# Mutating a helical minibinder against SarZ

SarZ is a helix-turn-helix (HTH) transcriptional regulator. The site addressed here is a long, mostly helical surface, with a hydrophobic patch at one end, a polar middle, and a short loop beside basic residues at the other end.

Target sequence: MGDISKDINSKFPNNRIKAFINIKYTANWVSSKENEFFKQYSISSQQFNILRILRGAKKAIKVQTIKDRMIERAPNATRLMDKLCEKDLISRIRCEHDRRVVYIDITKKGESLLEEIDKNLHLDFINNLTEEEATQLSNLLDKIRQ

The binder has 71 residues and meets the site with two helices.

Starting sequence: STEAEQYRELAQGIYNLKQRVQAKAGAEVKRIKDSGGSKDELDLAKDAYDRQYNYYSGLIALVLAFAKAAQ

All structures and outcomes here are model predictions, so experiments could show different binding effects. Each step mutates the template, meaning the best design so far, and is compared with it.

## Step 1: D40K, L44H, R51L

The combination of D40K, L44H and R51L scores below the starting design, which remains the template. Originally, binder D40 forms a salt bridge with target K87, L44 rests on the target's S42–S44 loop, and R51 grazes target N35. The mutant cannot be placed reliably. Charge reversal beside K87 and poorer loop packing are plausible causes, but neither is tested alone.

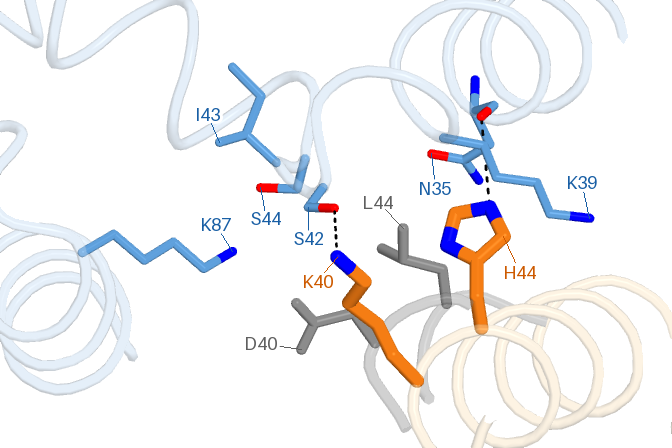
L44H and D40K near target S42, I43, S44 and K87, with old side chains gray, new ones orange and target residues blue. Here and below, any dashes link polar atoms that lie close in one sampled model; the text goes by what most predictions agree on, which may be fewer bonds.

## Step 2: Y55F

Y55F scores far above the template and takes its place. Binder Y55 lies against target K24 and N28 and hydrogen-bonds to the backbone of target K24 and Y25. Phenylalanine gives up that bonding and packs against K24, Y25 and N28, while binder L59 loses contact with K24. The hydroxyl may cost more to bury than it recovers from a helical backbone that is already hydrogen-bonded.

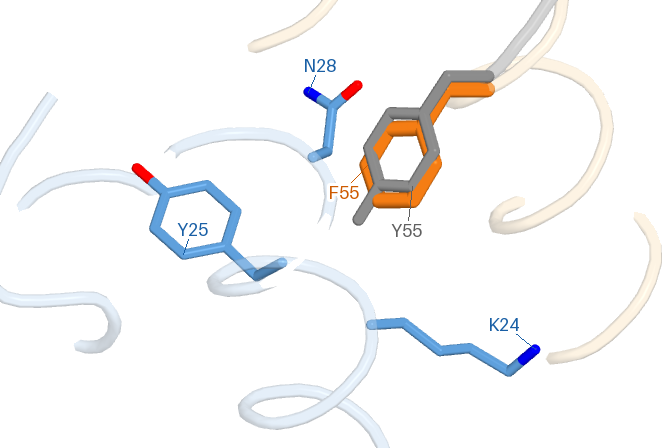
Y55F beside target K24, Y25 and N28.

## Step 3: E9L, L44M, D47K, L62F

The calculation disfavors E9L, L44M, D47K and L62F together, and they are dropped. D47K turns a salt bridge with target R79 into a meeting of positive charges, a likely penalty. Binder M44 keeps target S42 and I43 but misses S44. Binder F62 and F66 both lose target F20, with F66 moving to target I17. Position 9 stays peripheral, and the blame cannot be apportioned.

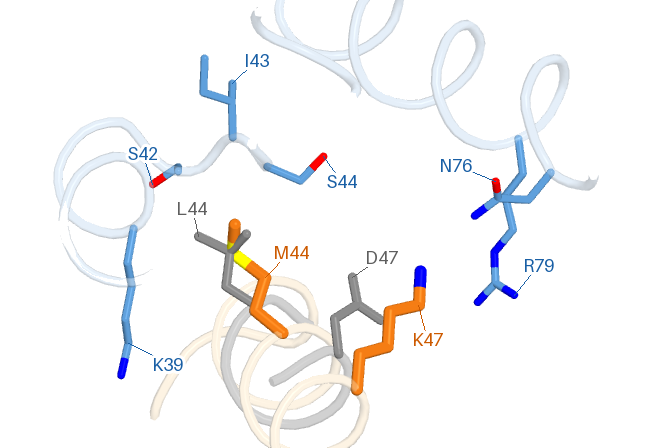
L44M and D47K with target S42, I43, S44 and R79.

## Step 4: V21L

V21L scores below the template and is discarded. Neither side chain has a lasting contact with the target, yet binder Q52 loses its hydrogen bonds to target N28 and S32, while F66 gains target I17. The larger leucine may act indirectly, by shifting the binder's helices.

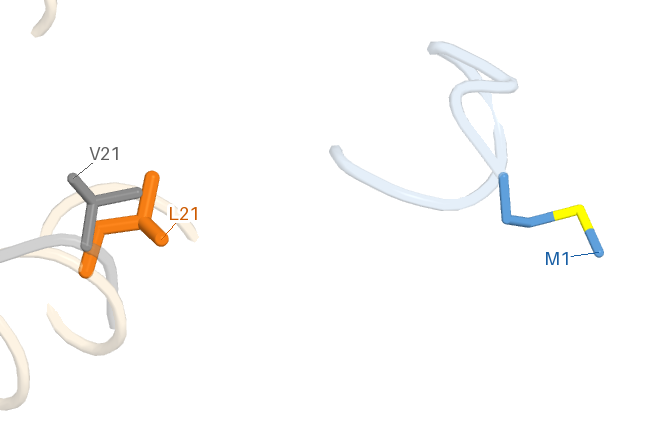
V21L with target M1.

## Step 5: G13A, K24E, F66L

With G13A, K24E and F66L, the design scores about level with the template, which stays. Binder A13 packs against target I8, which glycine only brushes, and binder position 24 remains clear of the target. L66 loses the phenylalanine's contact with target F20, and binder L17 leaves target D7. These changes may cancel, or may each matter little.

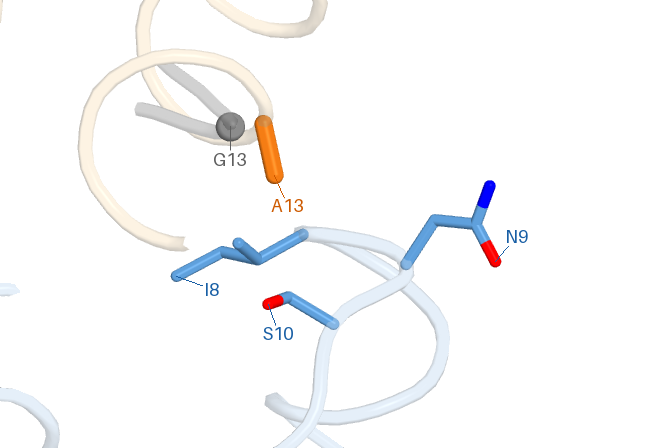
G13A next to target I8, N9 and S10.

## Step 6: G13A

G13A alone makes no appreciable difference, so the template is unchanged. Again the added methyl group meets target I8 while binder L17 loses target D7. The similar result in step 5 suggests that K24E and F66L together have little net effect.

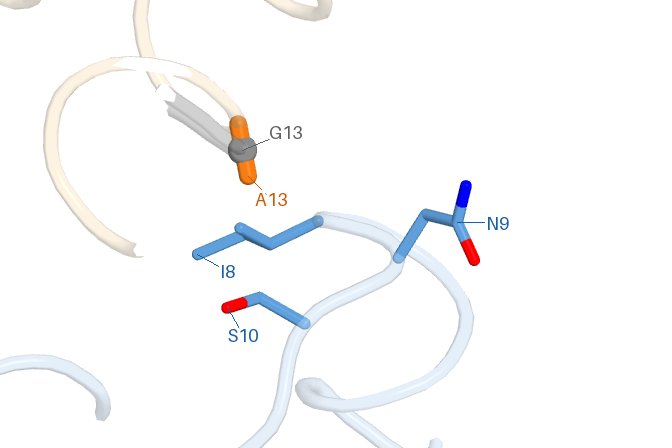
The single mutation G13A with target I8, N9 and S10.

## Step 7: Q6M, G13A, Q22M, L62I

Q6M, G13A, Q22M and L62I are favored as a set, and all enter the template. Binder M6 keeps the contact with target P13, and I62 the one with target F20. A13 packs against target I8, while M22 stays off the interface. Binder F66 also gains target I17, and binder K39 is no longer near the like charge of target K83.

Methionine may suit the nonpolar proline ring better than glutamine does. No mutation can be credited individually, though G13A alone is evidently insufficient.

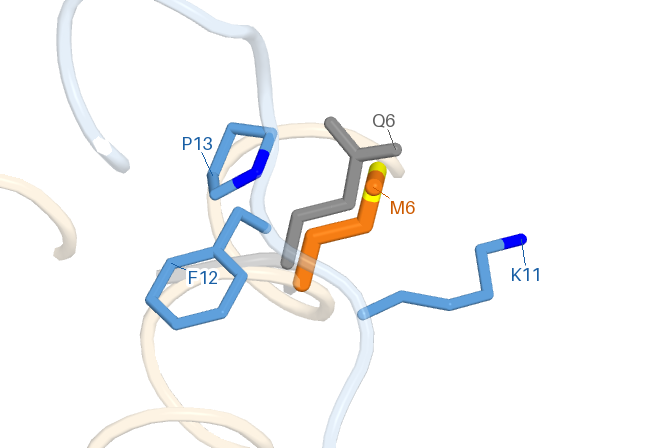
Q6M beside target K11, F12 and P13.

## Step 8: K30V

K30V is neither favored nor disfavored, and is not kept. Neither residue engages the target, which fits the result. Binder E28 loses its salt bridge with target K39, and binder K39 returns toward target K83, apparently at little cost.

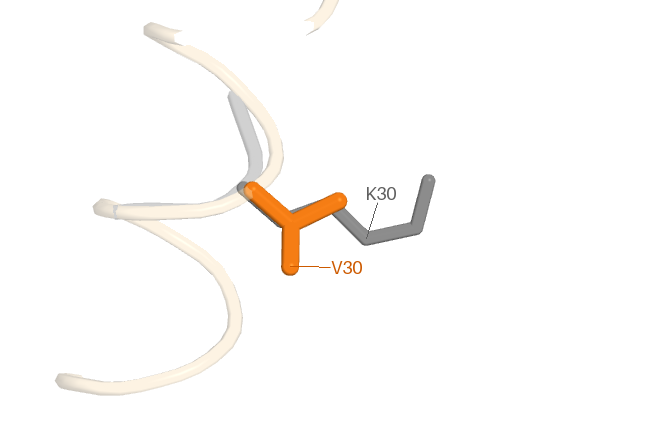
K30V, with no target residue near enough to be drawn.

## Step 9: A13L, I14R, F55V

The design carrying A13L, I14R and F55V scores far below the template and is rejected. In the template, binder A13 and I14 cover target I8, and F55 spans target K24, Y25 and N28. No dependable arrangement emerges for the mutant. Bulk and charge beside the hydrophobic I8 could hurt, as could a valine too short to replace the ring.

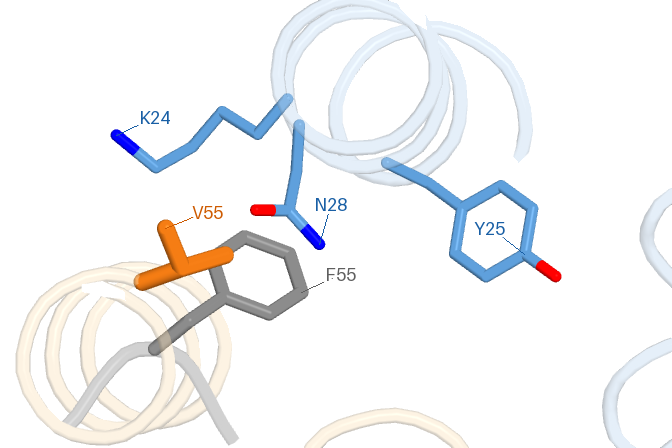
F55V with target K24, Y25 and N28.

## Step 10: A13L, L17F, E28F, F55H

A13L, L17F, E28F and F55H are strongly disfavored together, and the template holds. The original residues contact target I8, D7, K39 and the K24–N28 patch, respectively. The new contacts are unknown because the predicted complex is uncertain. Crowding along helix 1 and a more polar ring at position 55 are possible explanations.

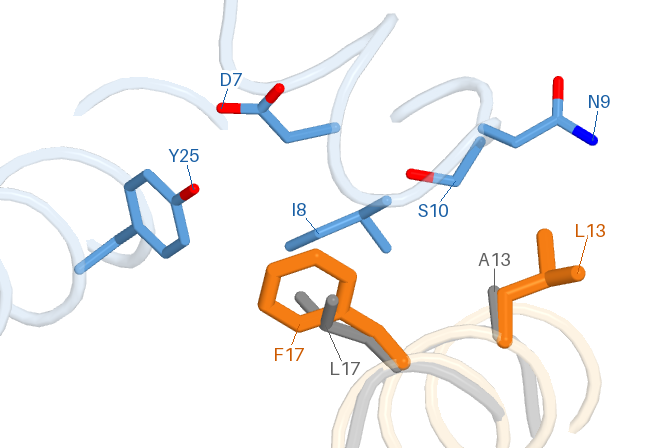
L17F and A13L near target D7, I8 and Y25.

## Step 11: D43E, Q52A, L59Q

Combining D43E, Q52A and L59Q puts the design far below the template, so none is retained. Binder D43 normally pairs with target K83, Q52 hydrogen-bonds to target N28 and S32, and L59 sits against target I21. The mutant has no trustworthy placement, but alanine cannot supply those hydrogen bonds, and glutamine is probably a poor partner for I21.

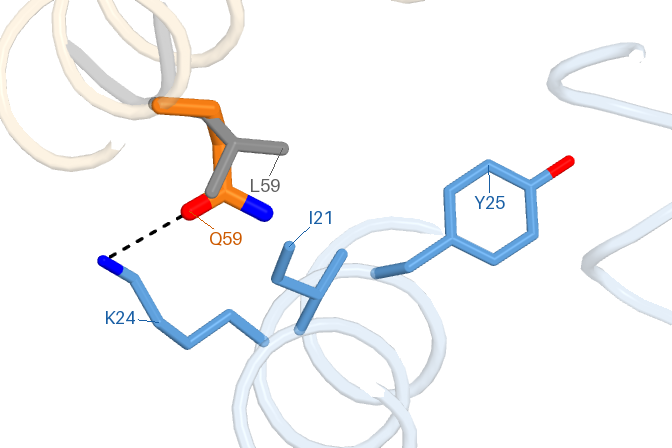
L59Q beside target I21, K24 and Y25.

## Step 12: D47N, Q52S, L59Y

The calculation heavily disfavors D47N, Q52S and L59Y, leaving the template in place. The binder's position is unresolved, so the reasons are inferred. Asparagine lacks the charge that pairs with target R79, serine may fall short of target N28 and S32, and tyrosine may be too large for the space by target I21.

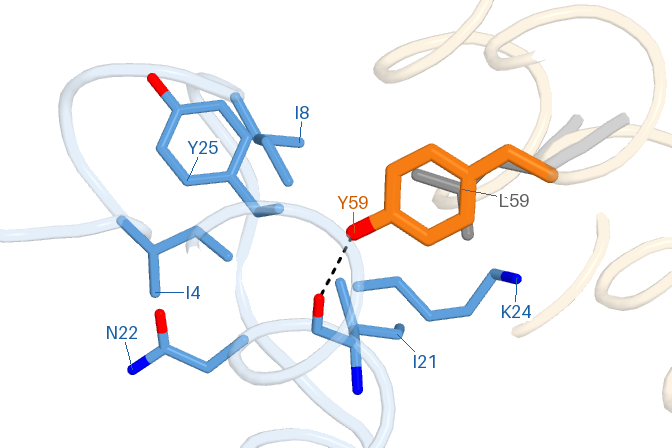
L59Y among target I8, I21, K24 and Y25.

## Step 13: F55D

F55D scores far below the template and is set aside. Binder D55 hydrogen-bonds to target N28, but the ring's packing against target K24, Y25 and N28 disappears. A new contact between binder L17 and target Y25 does not compensate. Together with Y55F, this suggests that nonpolar coverage matters more here than hydrogen bonding.

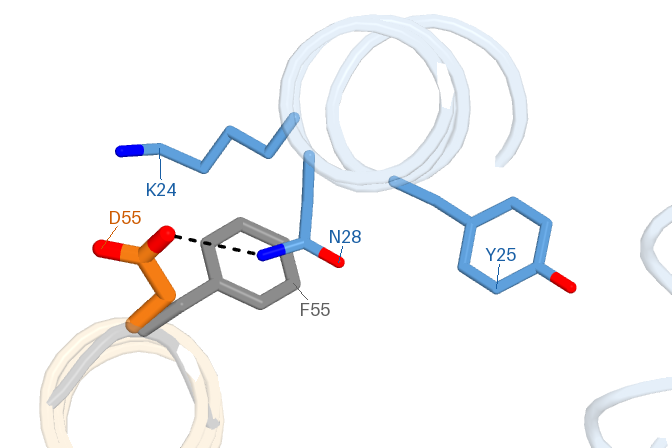
F55D with target K24, Y25 and N28.

## Step 14: L10Y, A13M, D47Y, R51N

Together, L10Y, A13M, D47Y and R51N are sharply disfavored and go no further. In the template, binder L10 nestles against target F12 and I21, A13 meets target I8, and D47 pairs with target R79, while R51 is marginal. The mutant complex is too uncertain to read, but overfilling the hydrophobic patch and losing the salt bridge could both contribute.

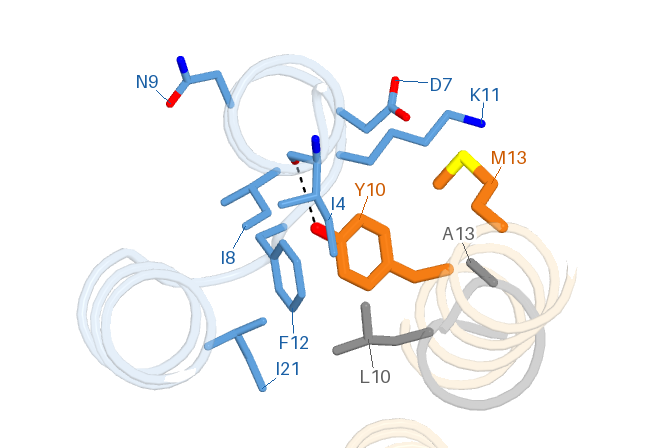
L10Y and A13M near target I8, F12 and I21.

## Step 15: L44P

On its own, L44P scores far below the template, and leucine stays. Proline loses the packing against target S42, I43 and S44. It also lacks a backbone NH and probably distorts helix 2, so the penalty may reflect more than the missing contact.

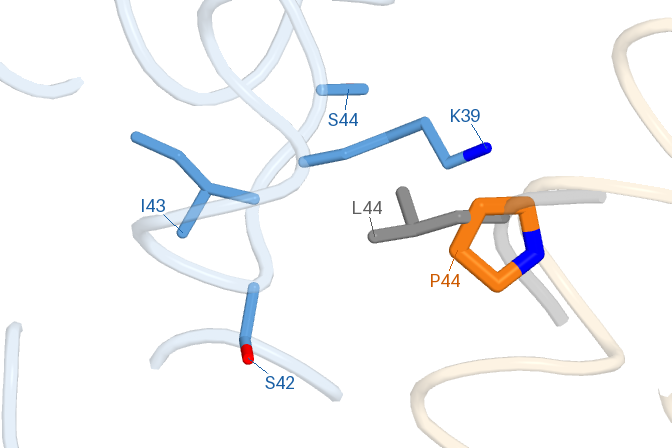
L44P beside target K39, S42, I43 and S44.

## Step 16: A13G, K33A, I62Q

A13G, K33A and I62Q leave the result essentially unchanged and are not adopted. Binder G13 only skims target I8, and position 33 stays away from the target. Binder Q62 still lies against target F20 and adds a hydrogen bond to target K24, suggesting room for a polar group. The bridge from binder E28 to target K39 again vanishes without evident harm.

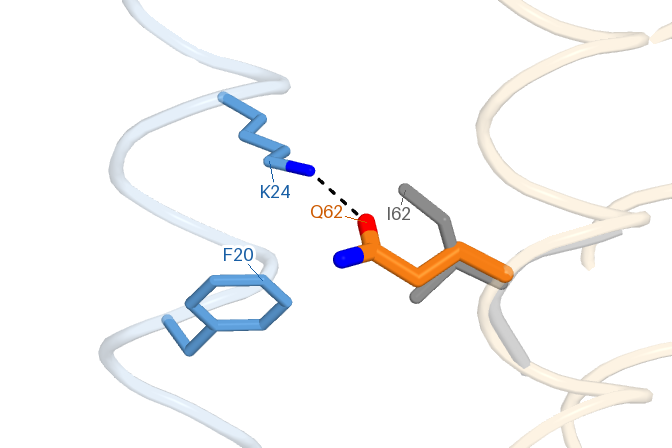
I62Q with target F20 and K24.

## Step 17: A48N, D50E, G58D

The design with A48N, D50E and G58D scores above the template and replaces it. Binder D50 has no stable target contact, whereas the longer E50 forms a salt bridge with target R79, alongside binder D47. Binder L44 also gains packing against target K39. N48 and D58, like their predecessors, make no persistent contact. The new bridge is the most direct explanation, although D50E is not tested alone.

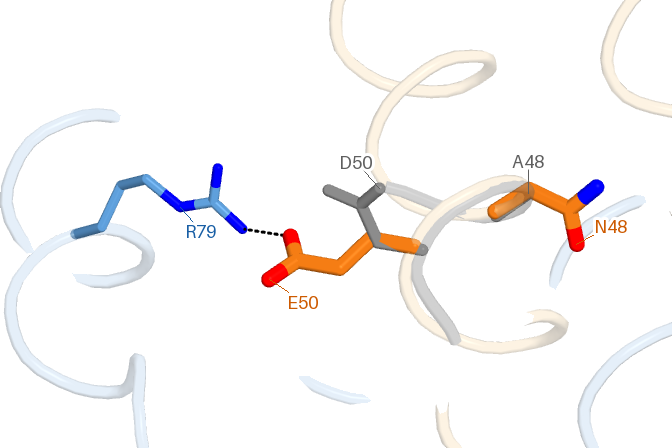
D50E and A48N with target R79.

## Step 18: A13I, L17F, L59P

A13I, L17F and L59P score far below the template as a group and are not carried forward. Binder I13 scarcely reaches target I8, F17 trades target D7 for Y25, and P59 loses target I21. The losses spread along helix 1, where binder L10, I14 and R20 part from target I21, I8 and D7, respectively. Proline within helix 2 and added bulk on helix 1 may together dislodge this end of the interface.

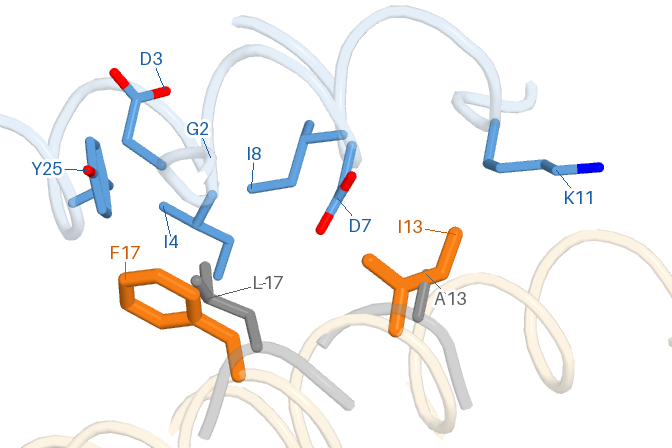
L17F and A13I near target D7, I8 and Y25.

## The resulting design

The best design comes from step 17 and carries Q6M, G13A, Q22M, A48N, D50E, Y55F, G58D and L62I. It scores far above the start, and its interface is predicted with confidence.

Final sequence: STEAEMYRELAQAIYNLKQRVMAKAGAEVKRIKDSGGSKDELDLAKDNYERQYNFYSDLIAIVLAFAKAAQ

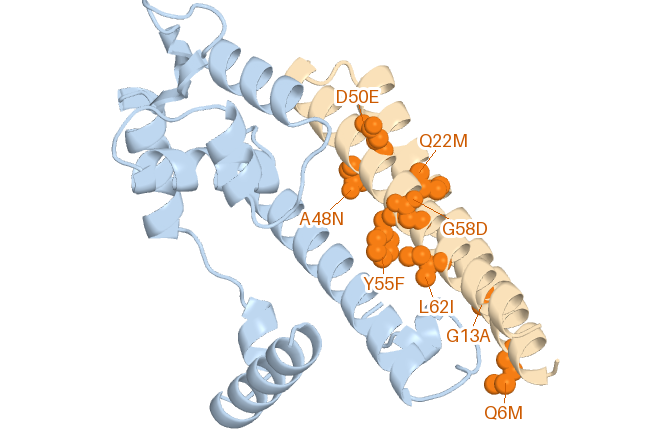
The whole final complex, with the target pale blue, the binder pale orange and side chains that differ from the start as orange spheres.

## What SarZ wants from a binder

In the middle of the site, the predictions favor a nonpolar aromatic ring at binder position 55, lying against target K24 and N28. This is the best-isolated preference, since phenylalanine scores far above both tyrosine and aspartate. Nearby, binder Q52 hydrogen-bonds to target N28 and S32, though the evidence for its importance is indirect.

At the hydrophobic end, the favored design sets M6 and Y7 against target P13, L10 against F12 and I21, A13 and I14 against I8, and L59 against I21. Binder I62 and F66 cover target F20 and appear more tolerant of change, while binder L17 and R20 hold target D7.

At the basic end, the predictions favor acidic side chains, with binder D40 facing target K87, D43 facing K83, and D47 and E50 facing R79. Binder L44 provides nonpolar packing on the adjacent loop.

The calculation argues against proline within helix 2 and against replacing the ring at position 55 with a small charged group. Positive charges facing the basic patch, bulky residues at position 13 and replacements for L59 also appear only in disfavored designs, although always alongside other mutations.